Side-chain swaps in a minibinder against a LysR substrate-binding domain

Target, a LysR substrate-binding domain-containing protein from Betaproteobacteria: MPETHVAWTLCETRSVLVASPDYLQRRGAPADPQALAGHDCLGYRRAGGVLSWRFEPAGGGAQVSVPTRGCFAANNSEALREAAIGGLGLAVLSDFTAQRALLDGLLVPVLPDWRPVGLFGDSLCAIRPYSPTVPKAVQVFVAWLREALKEGFPLPR

Starting binder, 64 residues: MIYIEITNDQELYLIFEDGDVVPFGSFYLDEDGKVRLEEAEEIPEDVSSQNVSLIRSIFAALEN

Predicted complex (target, then binder):
Amino acid sequence: MPETHVAWTLCETRSVLVASPDYLQRRGAPADPQALAGHDCLGYRRAGGVLSWRFEPAGGGAQVSVPTRGCFAANNSEALREAAIGGLGLAVLSDFTAQRALLDGLLVPVLPDWRPVGLFGDSLCAIRPYSPTVPKAVQVFVAWLREALKEGFPLPR
Amino acid sequence: MIYIEITNDQELYLIFEDGDVVPFGSFYLDEDGKVRLEEAEEIPEDVSSQNVSLIRSIFAALEN
């Protein structure tokens, strides 16, 4: 099937490792990704396996992969966020999932010099069918959407 | 990568890299030419909470 769509990148999205302040008071903040082996890592349910989280240094460099361990698993990001707020462990969340909790101080970033990678997509795009005549309402909406999302989902700090 | 598809019929869909397509609403221009969004009447039960969070965040950003 030929590609018959027009696309625009709206914004970048990124993942963040988070935990509640209460969890970190009890367990300490990890200093590097290898320290995650001693923490409760809240993950998506997956069949039969040890799951790994992948990180890259914020300034660039070699990625690291850390096996995760934890007693909690869920099939949705909001359940992971709520478990992290409840102090059950560390979670990797997309910026748009974590933004409000971070702004409200219910969660804080963990390993801020490291970026989680490989679990979620890294951008949000708009697409529409190609057409030689684009309806005016669609043109107005695309321009408005691009402006509304041009800064993405900024996180505090 | 997550895609927001905008159809010529002014419907909005989320498309994931594996090809799943999820309706999440529609838009119209009001009498003053301002964009208005309407959420889907029902978000299907199989829509992941990450997608629900994205939908809600898009609406919040657009209501500024």
């Amino acid at each position: 099937m030929p590609e018959t769509h027009v696309a625009w990148t709206l914004c970048e999205t990124r993942s963040v490792l988070v935990a509640s302040p209460d969890y970190l008071q009890r367990r300490g903040a990890p200093a590097d990704p290898q320290a995650l082996a001693g923490h409760d890592c809240l993950g998506y349910r997956r069949a039969g396996g040890v799951l790994s989280w992948r990180f890259e240094p914020a300034g660039g460099g070699a990625q690291v992969s850390v096996p995760t361990r934890g007693c909690f698993a869920a099939n949705n990001s909001e359940a992971l966020r709520e478990a992290a707020i409840g102090g059950l462990g560390l979670a990797v969340l997309s910026d748009f999932t974590a933004q409000r909790a971070l702004l409200d101080g219910l969660l804080v970033p963990v390993l801020p010099d490291w970026r989680p990678v490989g679990l979620f997509g890294d951008s949000l795009c708009a697409i529409r069918p190609y057409s030689p005549t684009v309806p005016k309402a669609v043109q107005v909406f695309v321009a408005w959407l691009r402006e509304a999302l041009k800064e993405g989902f900024p996180l505090p700090r | 990568m997550i895609y927001i598809e905008i159809t010529n019929d002014q419907e909005l869909y989320l498309i994931f890299e594996d090809g799943d397509v999820v309706p999440f609403g529609s838009f119209y221009l009001d009498e003053d030419g301002k964009v208005r969004l309407e959420e889907a009447e029902e978000i299907p039960e199989d829509v992941s909470s990450q997608n629900v969070s994205l939908i809600r965040s898009i609406f919040a950003a657009l209501e500024n």

In the starting model, the binder's first strand paired with the target strand running from Ser123 to Ile127. Side chains from its other strands covered a target helix bearing Ala137, Val138, Val140, Phe141 and Trp144. The binder's helix lay across target Phe96 and reached the polar stretch from Asn76 to Glu78. Every structure and every effect on binding described here came from computer prediction, and none was measured. Each step altered the running best, initially the starting binder, and was compared with it.

Step 1. With p.Glu5Ser + p.Ile6Val + p.Phe27Trp, computed binding went down. Binder Glu5 had rested against target Ile127, which the shorter serine only grazed. Val6 and Trp27 kept their predecessors' partners, including target Phe141. The thinner contact at position 5 may have mattered, but the swaps could not be separated, and all were dropped.

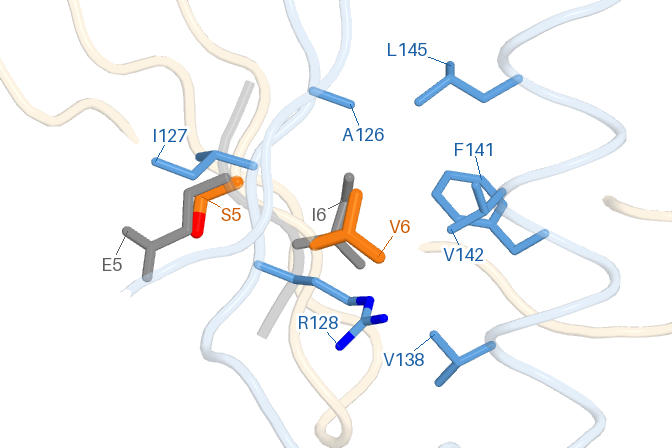
Binder p.Ile6Val and p.Glu5Ser near target Ile127 and Phe141, with old side chains gray, new ones orange and target residues blue. In every panel, a dashed line is a polar contact in that particular model; the description keeps to bonds found in a majority of the models.

Step 2. The swap p.Val35Pro left predicted binding essentially unchanged. Proline kept the valine's contacts with target Phe141 and Trp144 and added Val140. Although proline often disturbs strands, its compact nonpolar ring apparently served this patch about as well. The running best kept valine.

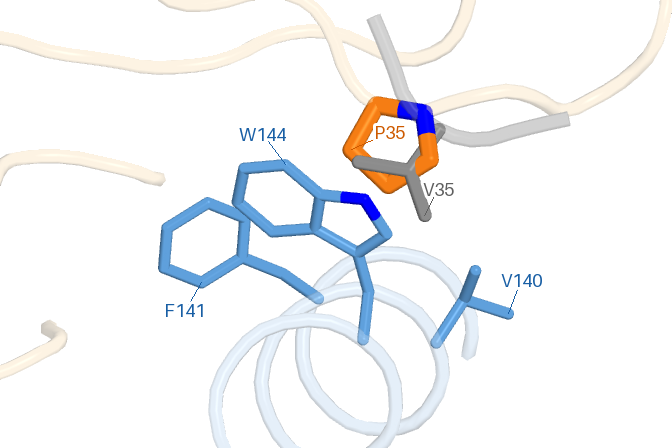
Binder p.Val35Pro beside target Val140, Phe141 and Trp144.

Step 3. The pair p.Phe27Leu + p.Leu54Gln was predicted to weaken binding and was discarded. Binder Phe27 had spanned target Ala137, Val138 and Phe141, whereas leucine reached only Phe141. Gln54 stayed against target Phe96 but lost Leu124. Both swaps thus gave up nonpolar contact, which new hydrogen bonds from binder Gln50 to target Ser77 seemingly did not repay.

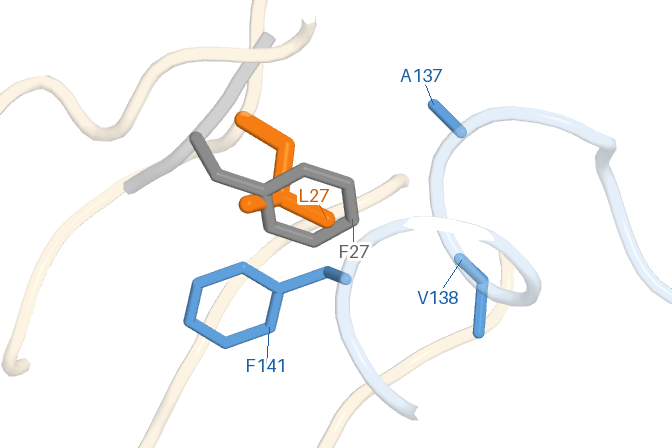
Binder p.Phe27Leu with target Ala137, Val138 and Phe141.

Step 4. On its own, p.Phe27Leu sent computed binding sharply down and was not kept. Target Ala137 and Val138 again slipped out of this residue's reach, and binder Leu37 lost target Phe141. Being hydrophobic was evidently not enough, probably because leucine lacks the breadth of an aromatic ring. The contacts did not settle why the loss was milder with Gln54 present.

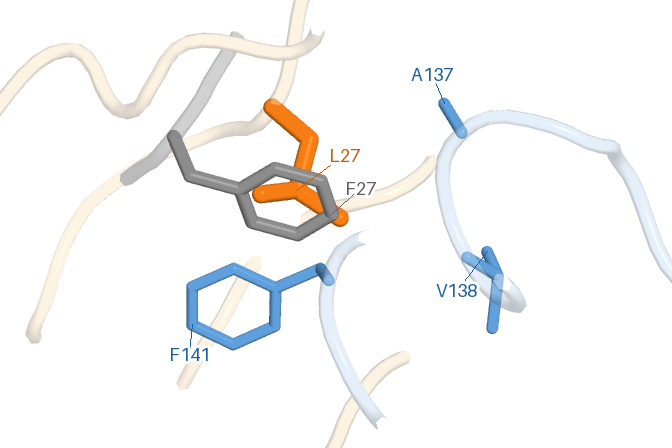
The single swap p.Phe27Leu facing target Ala137, Val138 and Phe141.

Step 5. Predicted binding improved with p.Tyr3Met + p.Ile4Leu + p.Gln10Ser, and all three entered the running best. Binder Met3 only brushed target Cys125, where tyrosine had covered Cys125 and Ile127. Leu4 kept the backbone hydrogen bonds and target Leu145 but lost Leu124, while Ser10, like the glutamine, hardly met target Ala137. The gains lay elsewhere: binder Val35 reached target Val140, and binder Ser57 hydrogen-bonded to target Thr97. A subtle reseating was plausible, but no single swap could be credited.

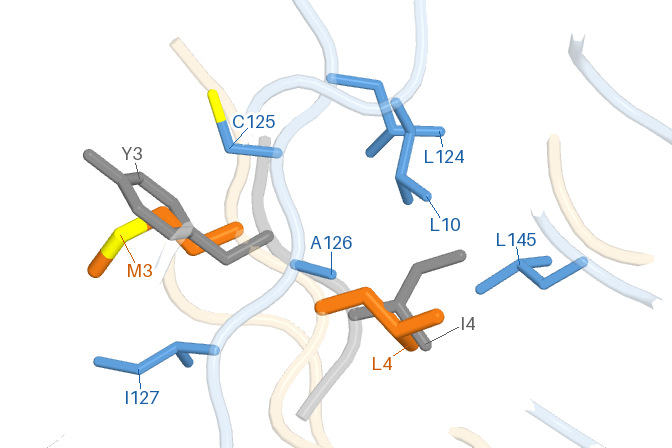
Binder p.Ile4Leu and p.Tyr3Met along target Leu124 to Ile127, with Leu145 nearby.

Step 6. The combination p.Glu5Lys + p.Leu12Ile + p.Ala61Val made no appreciable difference to computed binding and was set aside. Binder Lys5 lay against target Ile127 as glutamate had, suggesting that this contact depended little on charge. Ile12 retained target Phe141, and Val61 added target Leu149 to Phe153. Meanwhile binder Leu37 lost target Phe141 and Trp144, so gains and losses may have cancelled.

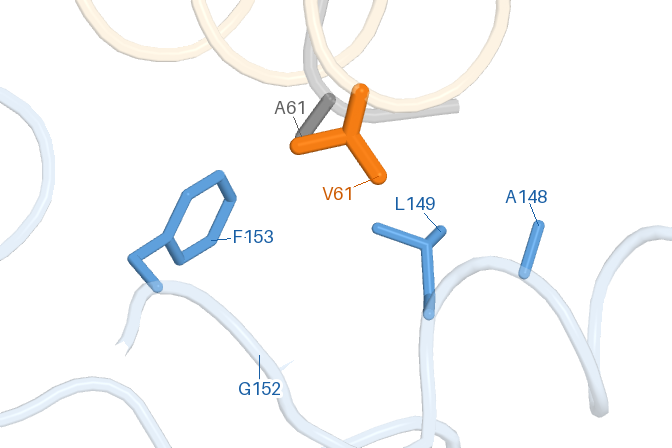
Binder p.Ala61Val near target Leu149 and Phe153, with the old binder superposed on the new pose.

Step 7. The swap p.Phe27Glu was expected to reduce affinity greatly, so phenylalanine stayed. Like leucine, glutamate met target Phe141 but missed Ala137 and Val138. It also placed a carboxylate against a nonpolar surface, where shedding water would probably be costly.

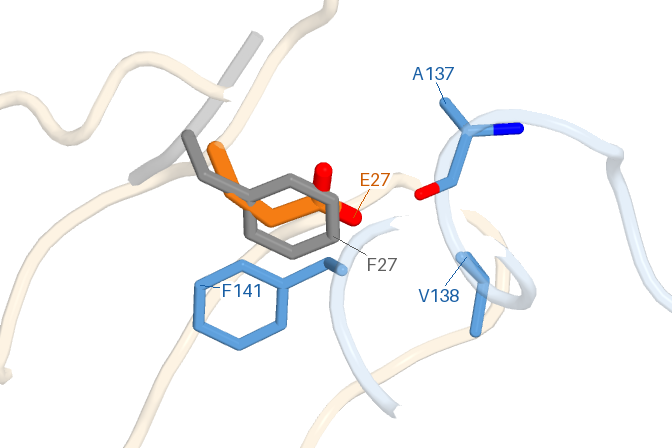
Binder p.Phe27Glu opposite target Ala137, Val138 and Phe141.

Step 8. For p.Leu4Ile + p.Leu62Trp, predicted binding was reduced, and neither swap was retained. Binder Ile4 regained target Leu124, while Trp62 left target Leu149 for Phe141 and Trp144. The whole binder shifted, and its Val35 lost those same two aromatic residues. The bulky indole may have displaced existing packing, though it was not tested alone.

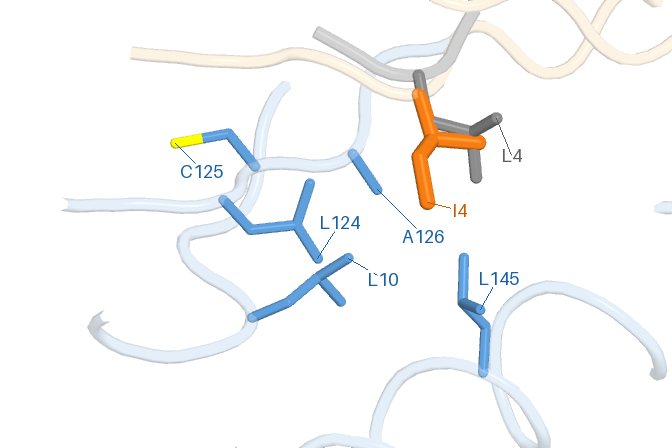
Binder p.Leu4Ile among target Leu10, Leu124, Cys125 and Leu145.

Step 9. Computed binding fell steeply with p.Met3Leu + p.Ile6Val + p.Val35Gln, and the variant was dropped. Binder Leu3 gained target Ile127 and Val6 gained target Val142, but Gln35 lost target Val140 and set a polar amide against Phe141 and Trp144. That mismatch was a reasonable suspect, since nonpolar proline had been tolerated there. However, Val6 had also been part of the predicted loss in step 1.

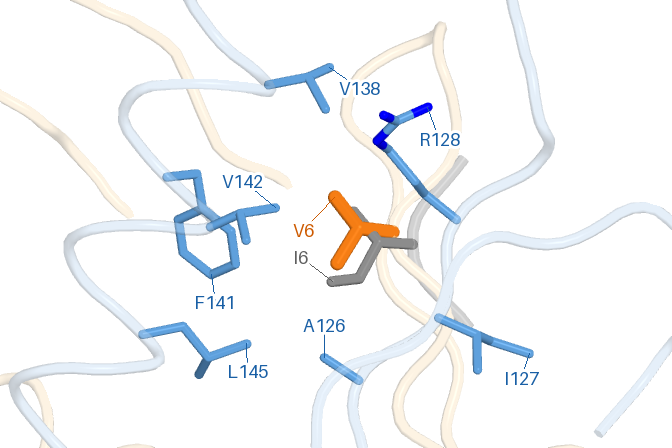
Binder p.Ile6Val near target Ile127, Phe141 and Val142.

Step 10. The swap p.Gln50Tyr was predicted to weaken binding and was not adopted. In the running best, binder Gln50 hydrogen-bonded to target Tyr44 and to both the side chain and backbone of Ser77. Tyrosine leaned on target Tyr44 and Phe120 but made none of these bonds. Ring packing alone apparently could not replace a well-placed hydrogen-bonding group.

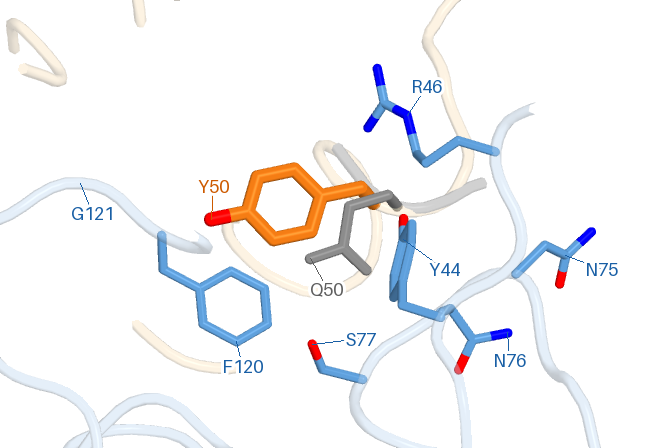
Binder p.Gln50Tyr among target Tyr44, Asn76, Ser77 and Phe120.

Step 11. With p.Leu4Lys + p.Leu62Lys, predicted binding dropped drastically, and the pair was rejected. The binder could no longer be placed reliably, so there were no new contacts to read. Its two leucines had touched target Leu145 and Leu149, respectively, and either lysine could have been disruptive by bringing charge to this greasy surface.

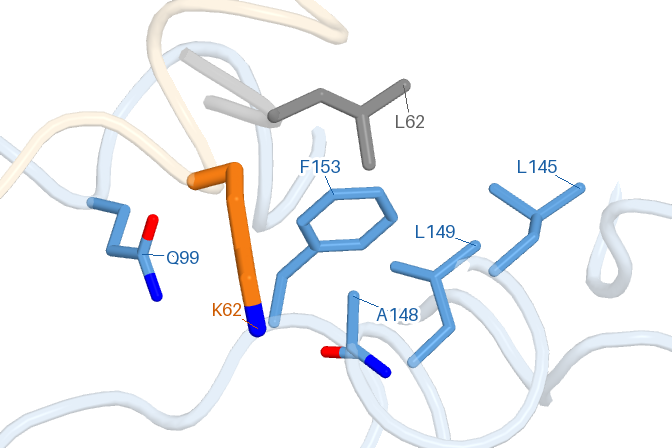
Binder p.Leu62Lys near target Leu145 and Leu149, with the variant superposed on the earlier design's pose.

Step 12. The pair p.Leu37Thr + p.Ser49Pro was expected to reduce affinity and went no further. Binder Leu37 had lain against target Phe141 and Trp144, which the shorter, more polar threonine scarcely reached. Pro49 touched target Asn75 but lacked the serine's hydrogen bonds to Asn75 and Asn76. The share due to each swap remained unknown.

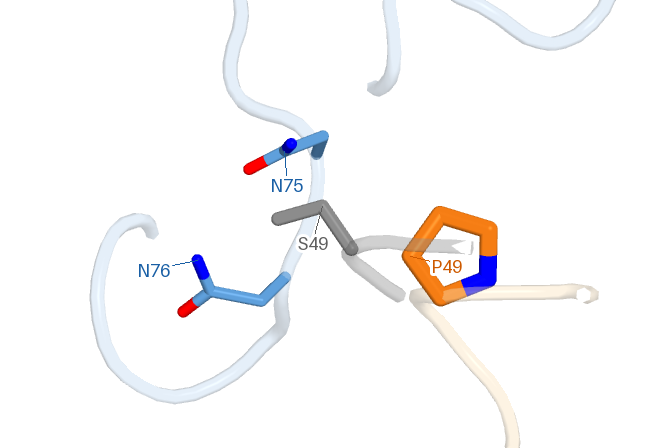
Binder p.Ser49Pro beside target Asn75 and Asn76.

Step 13. Together, p.Ile6Ala + p.Phe27Gln + p.Ala61Asn lowered computed binding severely and were discarded. No trustworthy bound arrangement emerged. Binder Ile6 and Phe27 had both covered target Phe141, and Ala61 had touched target Phe153, so each swap shrank a nonpolar contact residue or made it polar. Given steps 4 and 7, losing the ring at position 27 probably contributed.

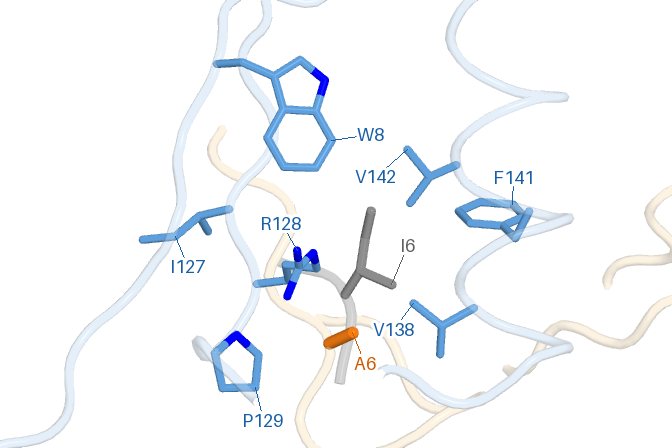
Binder p.Ile6Ala near target Ile127, Val138 and Phe141, with the variant overlaid on the earlier design's pose.

Step 14. The swap p.Ser49Gln was predicted to strengthen binding and joined the running best. Binder Ser49 had hydrogen-bonded to target Asn75 and Asn76, whereas glutamine simply rested against Asn75. The serine's bonds were therefore dispensable, perhaps because water satisfies such surface groups equally well. The contacts themselves did not explain the gain.

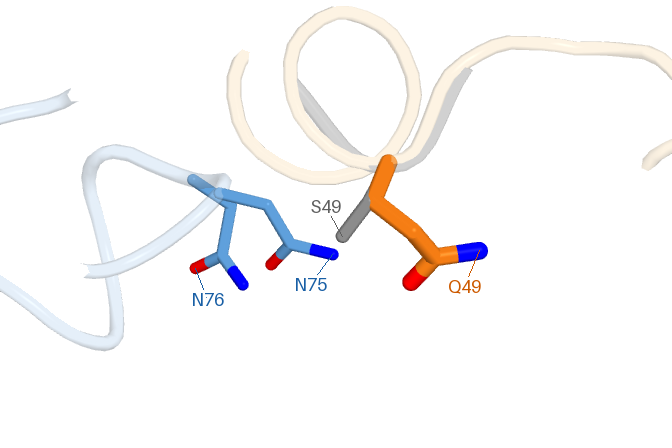
Binder p.Ser49Gln next to target Asn75 and Asn76.

Step 15. Predicted binding was greatly reduced by p.Leu12Lys + p.Ala61Arg + p.Leu62Gln, and none was carried forward. Binder Lys12 still met target Phe141, now with a charged side chain. Arg61 lost target Phe96 but reached Leu149 and hydrogen-bonded to the backbone of Ala148 and Gly152. Gln62 lost target Leu149 and only skimmed Trp144. The new bonds probably could not offset so much polarity on a hydrophobic face.

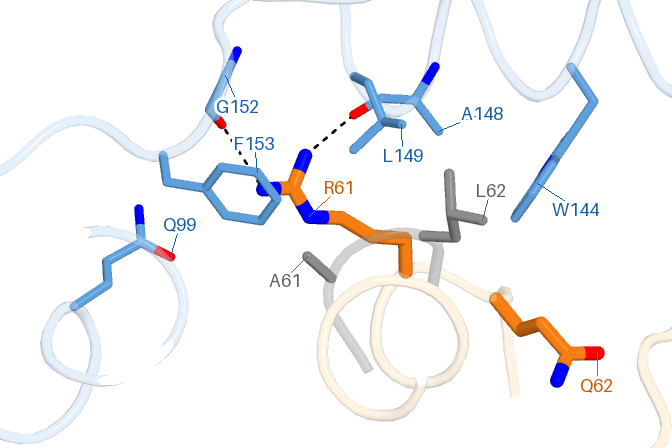
Binder p.Ala61Arg and p.Leu62Gln near target Trp144, Ala148, Leu149 and Gly152, with the old binder overlaid on the new pose.

Step 16. With p.Val47Leu + p.Gln49Ser, computed binding went far down, and the running best stood. Neither residue at binder position 47 touched the target consistently. Ser49 lost target Asn75 and only grazed Asn76, while binder Gln50 lost its hydrogen bonds to target Ser77. The direction agreed with step 14, but the loop swap may have added an indirect effect.

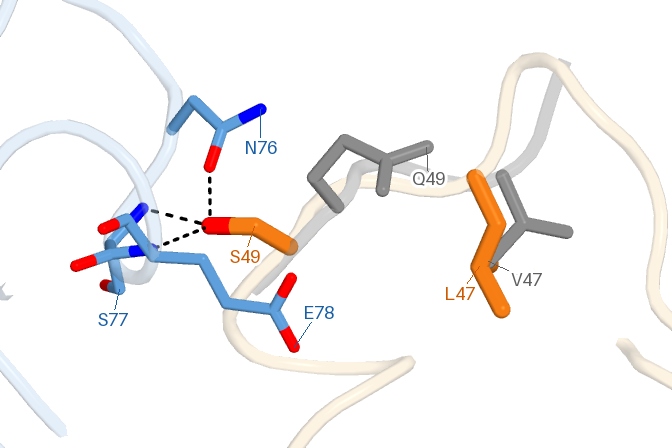
Binder p.Gln49Ser and p.Val47Leu near target Asn76, Ser77 and Glu78, with the old binder superposed on the new pose.

Step 17. The pair p.Ile2Glu + p.Gln49Glu was expected to reduce affinity markedly and was dropped. Binder Ile2 had formed backbone hydrogen bonds with target Ser123 and Cys125 while touching Leu124, but glutamate kept only the Cys125 pairing. Glu49 gained a hydrogen bond to target Asn75. Fraying at the end of the paired strand seemed the likelier cause, although neither swap was isolated.

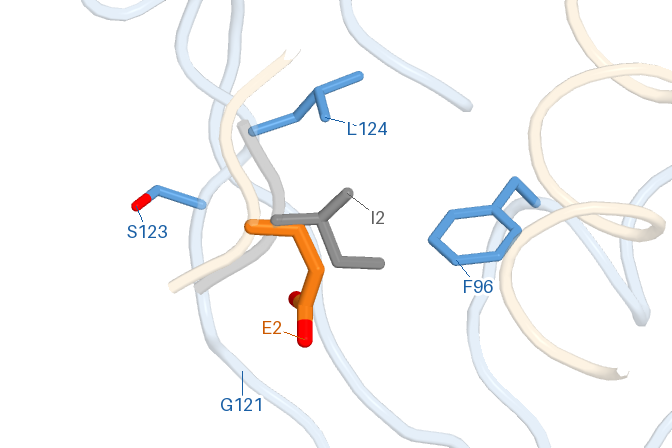
Binder p.Ile2Glu near target Phe96, Ser123 and Leu124.

Step 18. Computed binding went up with p.Asn8Asp + p.Ile55Ala, and both passed into the running best. Binder Asp8 touched target Pro135 just as asparagine had, and position 55 had no lasting target contact before or after. Elsewhere, binder Ser53 gained a hydrogen bond to target Glu78 and binder Leu62 reached target Leu145. The benefit may have been indirect, through the seating of the binder's helix.

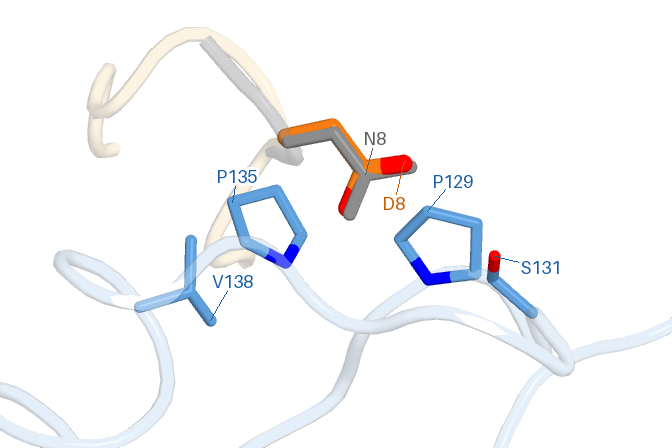
Binder p.Asn8Asp near target Pro129, Ser131 and Pro135.

Step 19. Predicted binding stayed about level with p.Met3Asn + p.Gln50His, so the running best was retained. Binder Asn3 loosened the contact with target Ile127. His50 lost the bonds to target Ser77 but, unlike tyrosine, still hydrogen-bonded to Tyr44, and it also met Arg46 and Phe120. Binder Asp8 gained a salt bridge to target Arg128, which may have helped balance the losses.

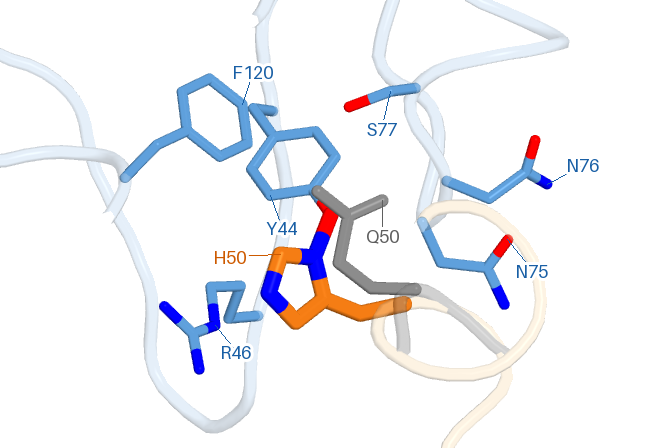
Binder p.Gln50His among target Tyr44, Arg46, Ser77 and Phe120.

The best design overall came from step 18 and carried p.Tyr3Met + p.Ile4Leu + p.Asn8Asp + p.Gln10Ser + p.Ser49Gln + p.Ile55Ala. Its interface was modelled with confidence, and its predicted binding was far better than at the start.

Final binder: MIMLEITDDSELYLIFEDGDVVPFGSFYLDEDGKVRLEEAEEIPEDVSQQNVSLARSIFAALEN

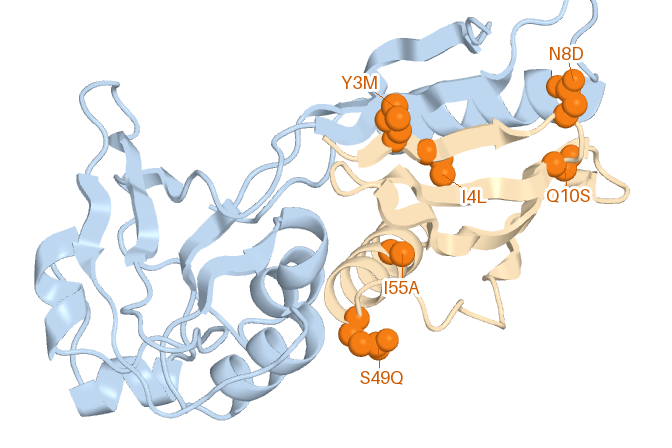
The final complex, with the target pale blue, the binder pale orange and side chains differing from the start as orange spheres.

For this target, the predictions favored a binder that paired its backbone at positions 2, 4 and 6 with target Ser123, Cys125 and Ile127, using nonpolar side chains such as Ile2, Leu4 and Ile6. They also favored hydrophobic cover over the target helix around Phe141 and Trp144. The clearest preference was binder Phe27, whose ring spanned target Ala137, Val138 and Phe141, supported by binder Leu12, Leu29, Val35 and Leu37. On the binder's helix, Leu54, Ile58, Ala61 and Leu62 extended the nonpolar face over target Phe96, Leu145, Leu149 and Phe153.

At the polar edge, the predictions favored binder Gln49 beside target Asn75, and a hydrogen-bonding partner for target Tyr44 at position 50, either glutamine or possibly histidine. Binder Ser53 and Arg56 engaged target Glu78, and binder Ser57 bonded to target Thr97, though these three were never varied.

The swaps most clearly to avoid were leucine or glutamate at binder position 27 and tyrosine at 50. Charged or polar residues at 2, 4, 12, 35, 37 and 62, and tryptophan at 62, also accompanied weaker predicted binding, but only in combinations, so those cautions remained less certain.